Designing a minibinder against a bacterial DUF5615 protein

The target is a bacterial DUF5615 domain-containing protein, or possibly one domain of it. Its site consists of a helical surface with a neighbouring strand and loops.

Target sequence: MARLFADENFPLPAVEALRRLGHNVLTLHEAGKAQQSIPDNIVLEMASADGRAILTLNRKHFVQLHTKQPSHAGIVVCTFDPDFEGQAHRIHDALTSLHQLTGQLVRVNRLSA

Starting binder, 63 residues: MSAREERRLEEMLREVRASPNPRATRRRQFRRLIEIAPDGGDLVEGFLRLKAAVAEVERRRAQ

Predicted structure:
């Protein structure tokens, strides 16, 4: 099961569904109380410092960070999906198909069949 | 940040600067900050200061 760090914009119902599937998910809501803009590179470094892959909807910036800073604990970029349970299952399936997340960029789209 | 929280963070920074493995020590110290997060103050500020301490140590040891 994966250790994940969900950024500020990731929907809490999807986080809860991932927790029901057995994943260890920490959110920025739980890590801090301030609604401050945190640079994406700092969010990535914080997650990696606790051995966690980032879970994010901010695909463009995190793909760019992956190119610039490929040494991280993993990045999971998703498209927004109002089907939170289905999104969590697709994330789960993607994660279980991998042996490890270190240095990996994983794409999870709501368009999967 | 309270004076108690500041003293705690300063001790953590001192431990990083003294560590033979400052990156591992930062990881442990940041985990401690996460564990007390409701009472631990600004996690982002704490992480940034821990990161700076690691960078300082690595720069000095690379001389």
């Amino acid at each position: 099961m994966a250790r994940l760090f969900a950024d500020e914009n990731f929907p809490l119902p999807a986080v809860e569904a991932l927790r029901r599937l057995g994943h260890n998910v920490l959110t920025l809501h739980e890590a801090g109380k301030a609604q401050q803009s945190i640079p994406d590179n700092i969010v990535l470094e914080m997650a990696s410092a606790d051995g966690r892959a980032i879970l994010t909807l901010n695909r463009k910036h995190f793909v760019q960070l992956h190119t610039k800073q490929p040494s991280h604990a993993g990045i999971v970029v998703c498209t927004f999906d109002p089907d939170f349970e289905g999104q969590a299952h697709r994330i789960h399936d993607a994660l279980t198909s991998l042996h490890q997340l270190t240095g990996q960029l994983v794409r999870v789209n709501r368009l999967s069949a | 940040m309270s004076a108690r929280e500041e003293r705690r963070l300063e001790e953590m920074l001192r431990e990083v600067r003294a560590s033979p493995n400052p990156r591992a020590t930062r990881r442990r110290q940041f985990r401690r900050l996460i564990e007390i997060a409701p009472d631990g103050g600004d996690l982002v500020e704490g992480f940034l200061r821990l990161k700076a301490a690691v960078a300082e140590v690595e720069r000095r040891r690379a001389q």

The site's helical part mixes nonpolar Ile42, Met46 and Ala49 with acidic Glu45 and Asp50, and the binder meets it with helices 2 and 3. All structures here, and all verdicts on whether binding rises, falls or holds, are computed rather than measured.

Each step modifies the current lead, the best design so far, which carries on unchanged unless a variant beats it. Substituted residues always belong to the binder.

1. Q: Ile34 (helix 2) rests against target Asp50. On helix 3, Asp42 has no steady partner, while Phe47 covers target Glu45, Met46 and Ala49. Do Ile34 to Tyr, Asp42 to Asn and Phe47 to Leu leave the target bound more firmly?

A: No, far less firmly, by prediction. No reliable pose emerges. Losing the aromatic ring may matter, but the substitutions cannot be judged separately.

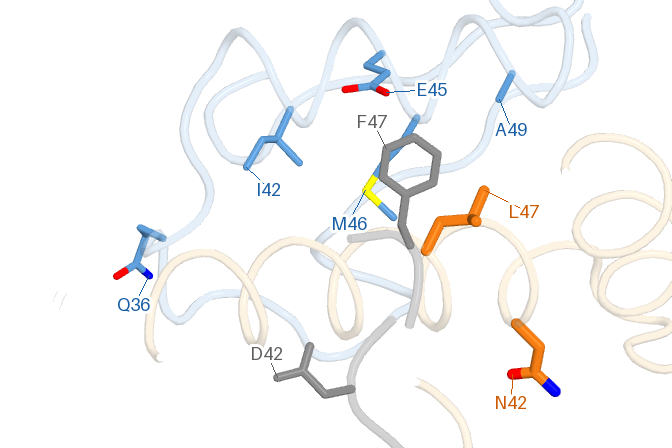
Phe47 to Leu and Asp42 to Asn near target Gln36, Glu45 and Met46, with old side chains gray, new ones orange and target residues blue. These views use one predicted model apiece and draw its polar contacts as dashes; only those that persist from model to model count as bonds in the text.

2. Q: Phe30 (helix 2) touches target Met46, Arg31 forms a salt bridge with target Asp50 near target Arg52, and Val44 (helix 3) meets target Ile38. How do Phe30 to Asp, Arg31 to His and Val44 to Trp affect the thermodynamic favourability of binding?

A: Predicted favourability drops sharply. The binder's placement is uncertain, plausibly because a nonpolar contact and a charge pair are disturbed together.

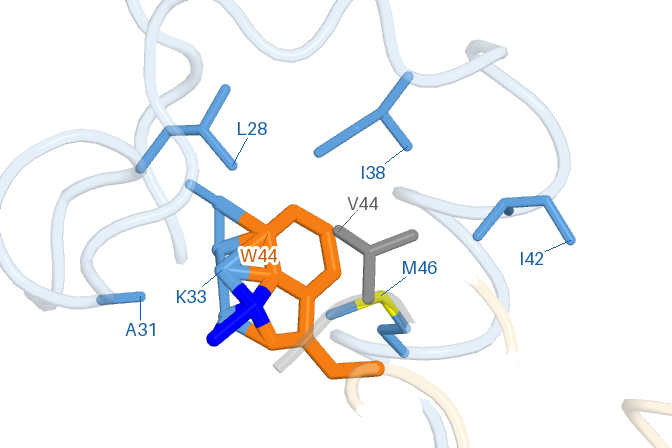
Val44 to Trp near target Leu28, Ile38 and Met46.

3. Q: Ile34, Leu43 (helix 3) and Val44 touch target Asp50, Ala31 and Ile38, respectively. True or false: Ile34 to Lys, Leu43 to Lys and Val44 to Trp change binding very little.

A: False; predicted binding deteriorates. The new contacts cannot be assigned confidently, though added charge and bulk may suit these positions poorly.

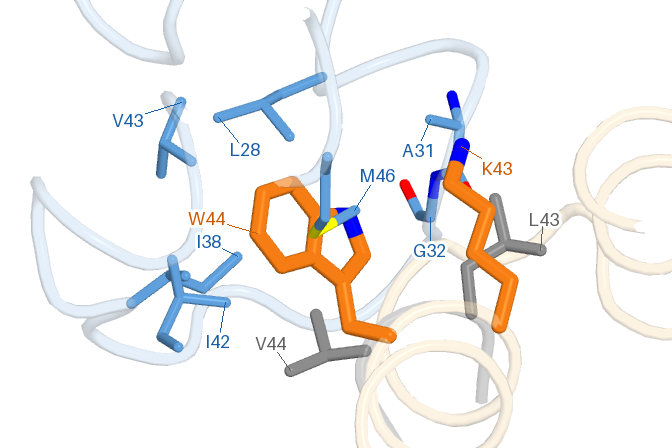
Val44 to Trp and Leu43 to Lys, overlaid on the earlier pose, near target Ala31, Ile38 and Met46.

4. Q: Arg27 (helix 2) grazes target Ala49, while Phe30 and Leu43 meet target Met46 and Ala31. Would Arg27 to Lys, Phe30 to Met and Leu43 to Phe hurt the binder's grip?

A: Yes, binding is expected to weaken greatly. No dependable pose explains why, but since charge and nonpolar character are preserved, shape may be responsible.

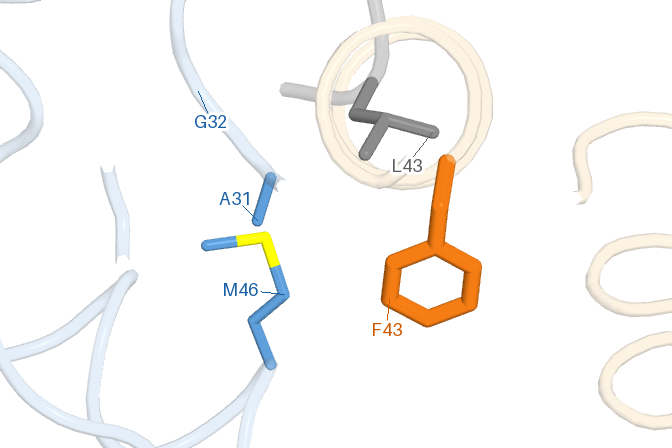
Leu43 to Phe near target Ala31, Gly32 and Met46.

5. Q: Arg17 (helix 1) and Gly41 (helix 3) lack steady target contacts, and Arg27 only brushes target Ala49. Is the target held more firmly after Arg17 to Ala, Arg27 to Asn and Gly41 to Glu?

A: Yes, far more firmly in the prediction, and this becomes the current lead. The binder shifts, settling Asn27 against target Ala49 and Glu41 against target Gln35. A shorter residue at 27 may allow a closer approach, and replacing glycine may steady helix 3, but neither effect is isolated.

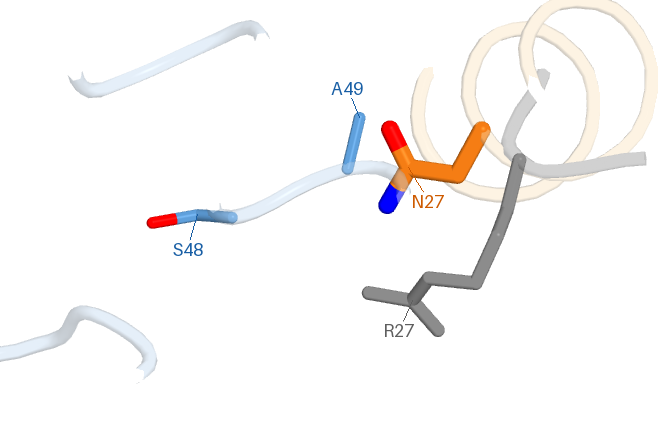
Arg27 to Asn beside target Ser48 and Ala49.

6. Q: Asn27 now meets target Ala49. On helix 3, Leu48 and Lys51 lean on target Ile42, and the lysine pairs with target Glu45. What do Asn27 to Arg, Leu48 to Phe and Lys51 to Ser do to binding favourability?

A: Computed favourability falls steeply, and the pose is unresolved. Serine cannot keep the salt bridge, which is one likely cost.

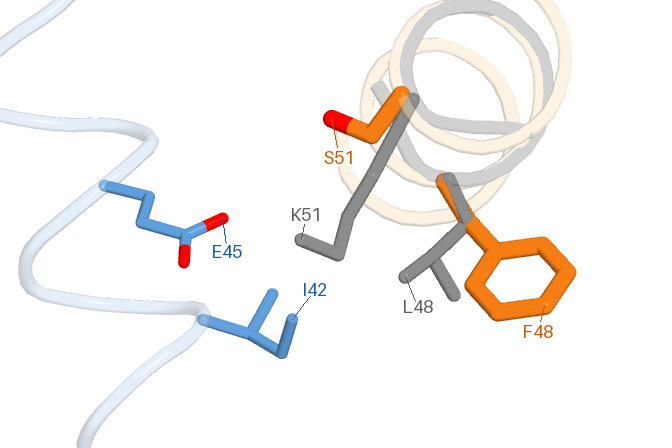
Leu48 to Phe and Lys51 to Ser, overlaid on the earlier pose, near target Ile42 and Glu45.

7. Q: Phe30, Val44 and Phe47 all surround target Met46, with Val44 also reaching target Leu28 and Ile38. True or false: Phe30 to Asp, Val44 to Gly and Phe47 to Asp make little difference.

A: False; modelled binding deteriorates severely, with no convincing pose. The variant probably strips nonpolar cover from target Met46 while bringing negative charges toward target Glu45 and Asp50.

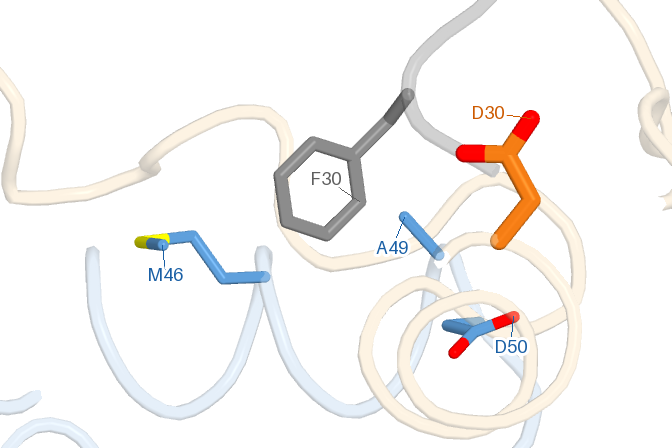
Phe30 to Asp, overlaid on the earlier pose, near target Met46, Ala49 and Asp50.

8. Q: Loop residue Asp39 has no steady partner, Gly40 (helix 3) skims target Leu28 and Ala31, and Lys51 engages target Ile42 and Glu45. Would Asp39 to Asn, Gly40 to Ser and Lys51 to Arg loosen the grip?

A: Yes, predicted binding weakens. In a shifted pose, Asn39 grazes target Lys33, which hydrogen-bonds to the binder's Ala37 backbone. Ser40 bonds to the backbone of target Ala34, and Arg51 keeps the salt bridge. However, binder positions 48 and 51 both lose their packing against target Ile42, which may outweigh the new bonds.

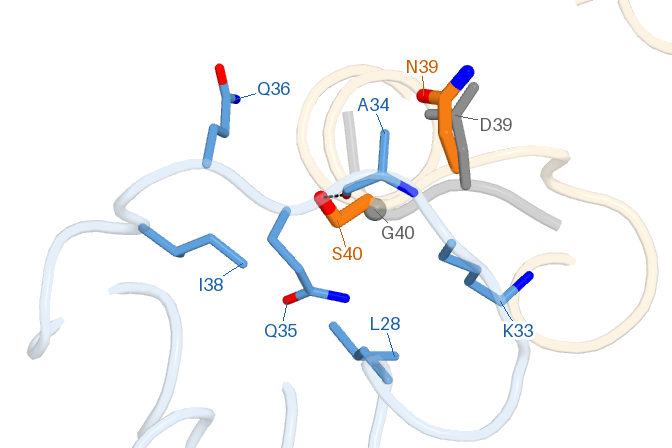
Gly40 to Ser and Asp39 to Asn near target Lys33 and Ala34, with the old binder overlaid on the new pose.

9. Q: Asn27 touches target Ala49, Leu43 lightly meets target Leu26 and Met46, and Phe47 lies across target Glu45 and Met46. Do Asn27 to Met, Leu43 to Ile and Phe47 to Val give a firmer hold?

A: No, the predicted hold is much weaker. The binder cannot be placed reliably; valine may be too small to replace the ring.

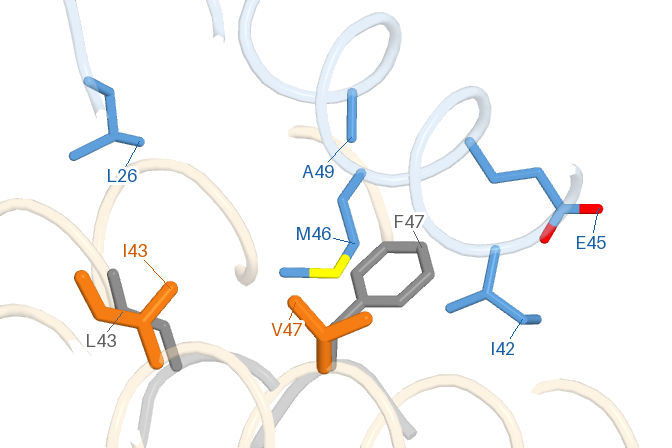
Phe47 to Val and Leu43 to Ile, overlaid on the earlier pose, near target Leu26, Glu45 and Met46.

10. Q: Arg31 hydrogen-bonds to the backbone of target Ala49 and rests on target Asp50. Ile34 meets target Leu26 and Asp50, and Val44 meets target Leu28, Ile38 and Met46. How does favourability respond to Arg31 to Lys, Ile34 to Asn and Val44 to Leu?

A: It goes down greatly in the calculation. Without a trustworthy pose, lost hydrogen bonding and altered nonpolar fit remain guesses.

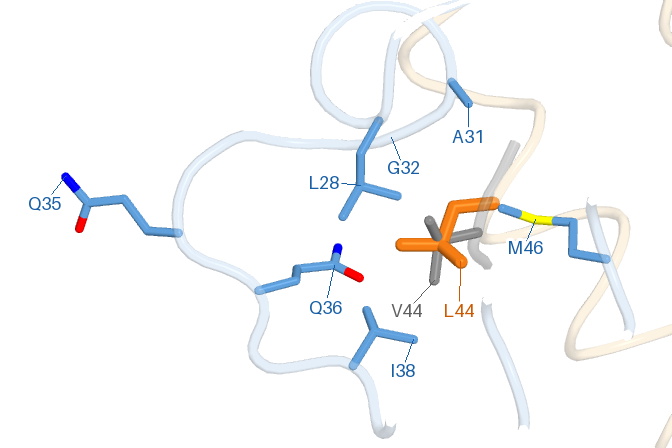
Val44 to Leu near target Leu28, Ile38 and Met46.

11. Q: Phe30 covers target Met46, Ala49 and Asp50, Arg31 engages the latter two, and Phe47 covers target Glu45 and Met46. True or false: Phe30 to Met, Arg31 to Tyr and Phe47 to Trp change binding very little.

A: True, as predicted, so the current lead stays. In a shifted pose, Met30 touches target Met46 and Asp50, and Tyr31 hydrogen-bonds to target Asp50 and Arg52. Trp47 spans target Ile42, Met46 and Ala49 and bonds to target Glu45. Binder Val44 loses target Ile38 and Met46, so gains and losses may cancel.

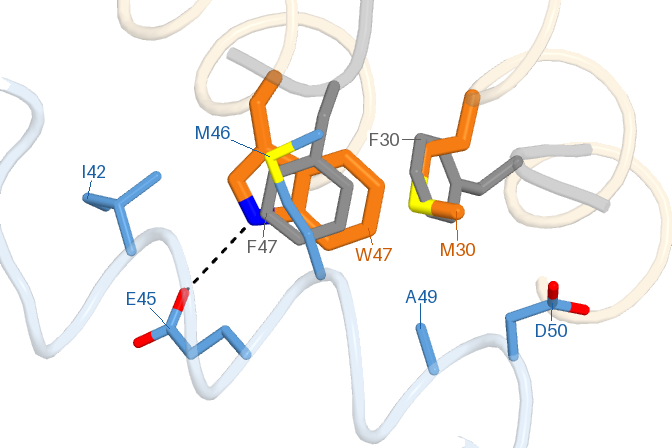
Phe47 to Trp and Phe30 to Met near target Glu45, Met46 and Asp50.

12. Q: Phe30 sits on target Met46, Ala49 and Asp50, Gly40 skims target Leu28 and Ala31, and Glu41 meets target Gln35. Would Phe30 to Leu, Gly40 to His and Glu41 to Met hurt the grip?

A: Yes, much weaker binding is expected. No credible pose is available, so contacts do not explain the loss.

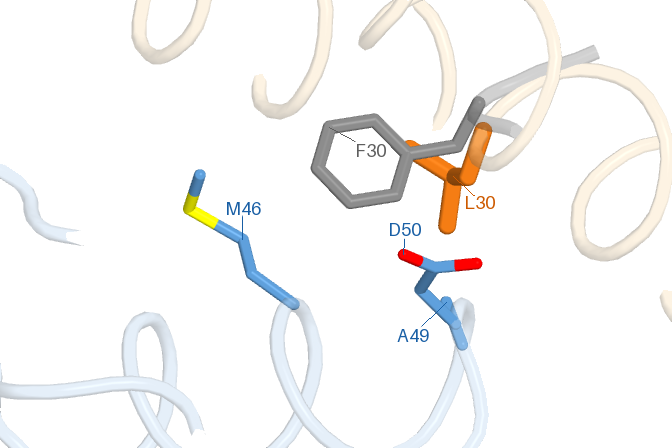
Phe30 to Leu, overlaid on the earlier pose, near target Met46, Ala49 and Asp50.

13. Q: Asn27 touches target Ala49, Glu41 touches target Gln35, and Phe47 covers target Glu45 and Met46. Do Asn27 to Gln, Glu41 to Gln and Phe47 to Trp secure the target more firmly?

A: No, less firmly, as modelled. The binder moves, with Gln27 meeting target Asp50, Gln41 brushing target Ser37 and Trp47 bonding to target Glu45. Despite gains elsewhere, binder Arg31 and Ile34 no longer rest on target Asp50, and Val44 leaves target Met46, which may explain the decline.

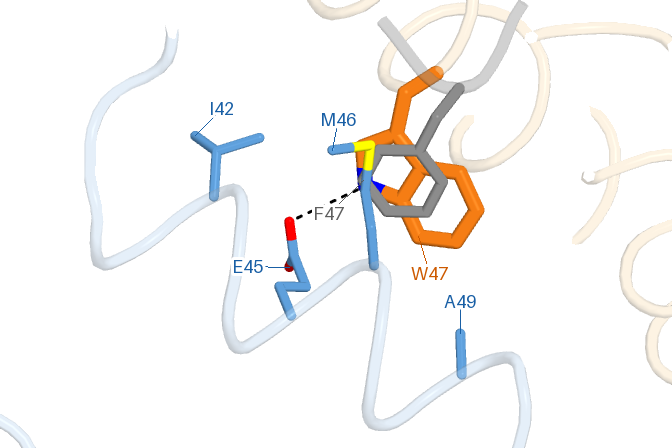
Phe47 to Trp near target Ile42, Glu45, Met46 and Ala49.

14. Q: Asn27 and Arg31 both engage target Ala49, while Phe47 covers target Glu45 and Met46. How is favourability affected by Asn27 to Phe, Arg31 to Val and Phe47 to Trp?

A: It is predicted to fall a long way. In the shifted complex, Phe27 meets target Ala49 and Asp50 and Trp47 again bonds to target Glu45, but Val31 has no steady partner. Binder Ile34, Val44 and Leu48 also lose contacts, suggesting a poorer fit across both helices.

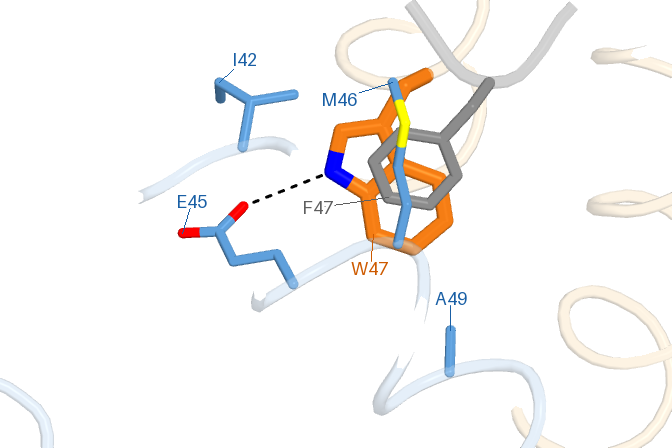
Phe47 to Trp beside target Glu45, Met46 and Ala49.

15. Q: Ile34 meets target Leu26 and Asp50, Leu43 grazes target Leu26 and Met46, and Phe47 covers target Glu45 and Met46. True or false: Ile34 to Arg, Leu43 to Trp and Phe47 to Ile leave binding much the same.

A: False; computed binding is far worse, with no secure pose. Every variant lacking an aromatic residue at 47 has fared this way, suggesting that the ring matters, although other substitutions always accompany its loss.

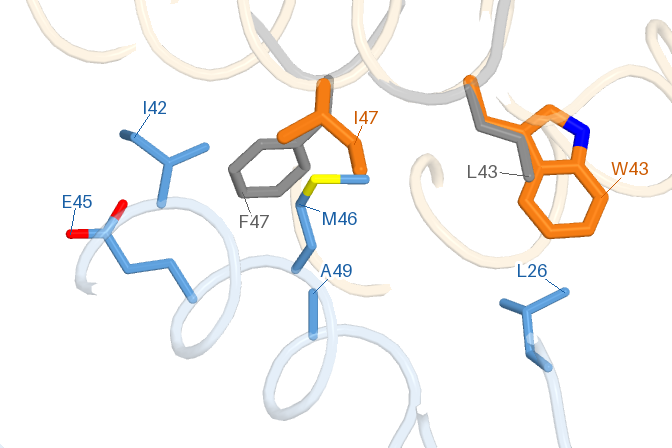
Phe47 to Ile and Leu43 to Trp, overlaid on the earlier pose, near target Leu26, Glu45 and Met46.

16. Q: Arg8 (helix 1) and Asn21 (a loop) lack steady target contacts, and Gly40 only skims target Leu28 and Ala31. Would Arg8 to Leu, Asn21 to Asp and Gly40 to Lys hurt the grip?

A: No, predicted binding improves, making this the current lead. Lys40 lies against target Leu28, Glu30 and Ile38, and its backbone hydrogen-bonds to that glutamate. Its long chain and positive tip plausibly suit this partly nonpolar, partly acidic patch. Leu8 and Asp21 make no steady contact but could contribute indirectly.

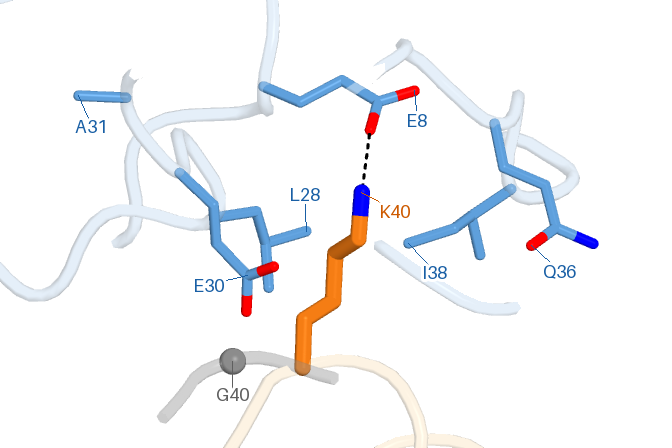
Gly40 to Lys near target Leu28, Glu30 and Ile38.

The best design overall comes from step 16 and is predicted to bind far better than the start, with a confidently modelled interface. It carries Arg17 to Ala, Arg27 to Asn and Gly41 to Glu from step 5, plus Arg8 to Leu, Asn21 to Asp and Gly40 to Lys.

Final sequence: MSAREERLLEEMLREVAASPDPRATRNRQFRRLIEIAPDKEDLVEGFLRLKAAVAEVERRRAQ

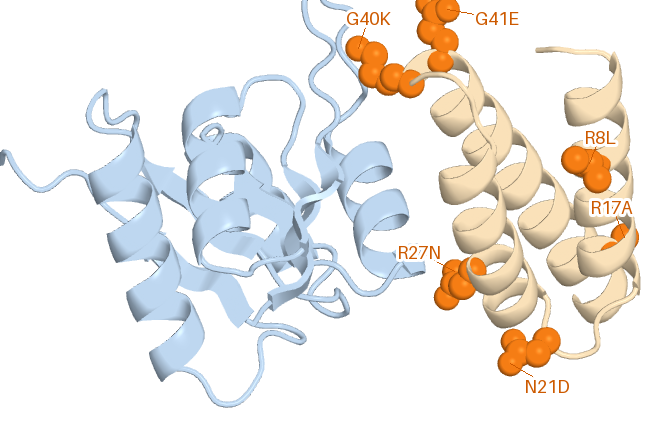
The whole final complex, with the target pale blue, the binder pale orange and side chains that differ from the start as orange spheres.

Because substitutions always come in threes, preferences at single positions are inferences. The predictions favor a nonpolar cluster around target Met46, built from binder Phe30, Leu43, Val44 and Phe47. Position 47 appears to need an aromatic ring, and 44 a compact branched side chain. Met30, Tyr31 and Trp47 together are a tolerated alternative.

Around that cluster, they favor a short Asn27 against target Ala49, a long hydrogen-bonding residue at 31, and nonpolar Ile34 against target Leu26 and Asp50. On helix 3, Lys40 reaches the target's loops, Leu48 and Lys51 cover target Ile42, and Lys51 pairs with target Glu45. They argue against acidic residues at 30 or 47, non-aromatic residues at 47, extra bulk at 43 or 44, and hydrogen bonds gained at the expense of existing packing.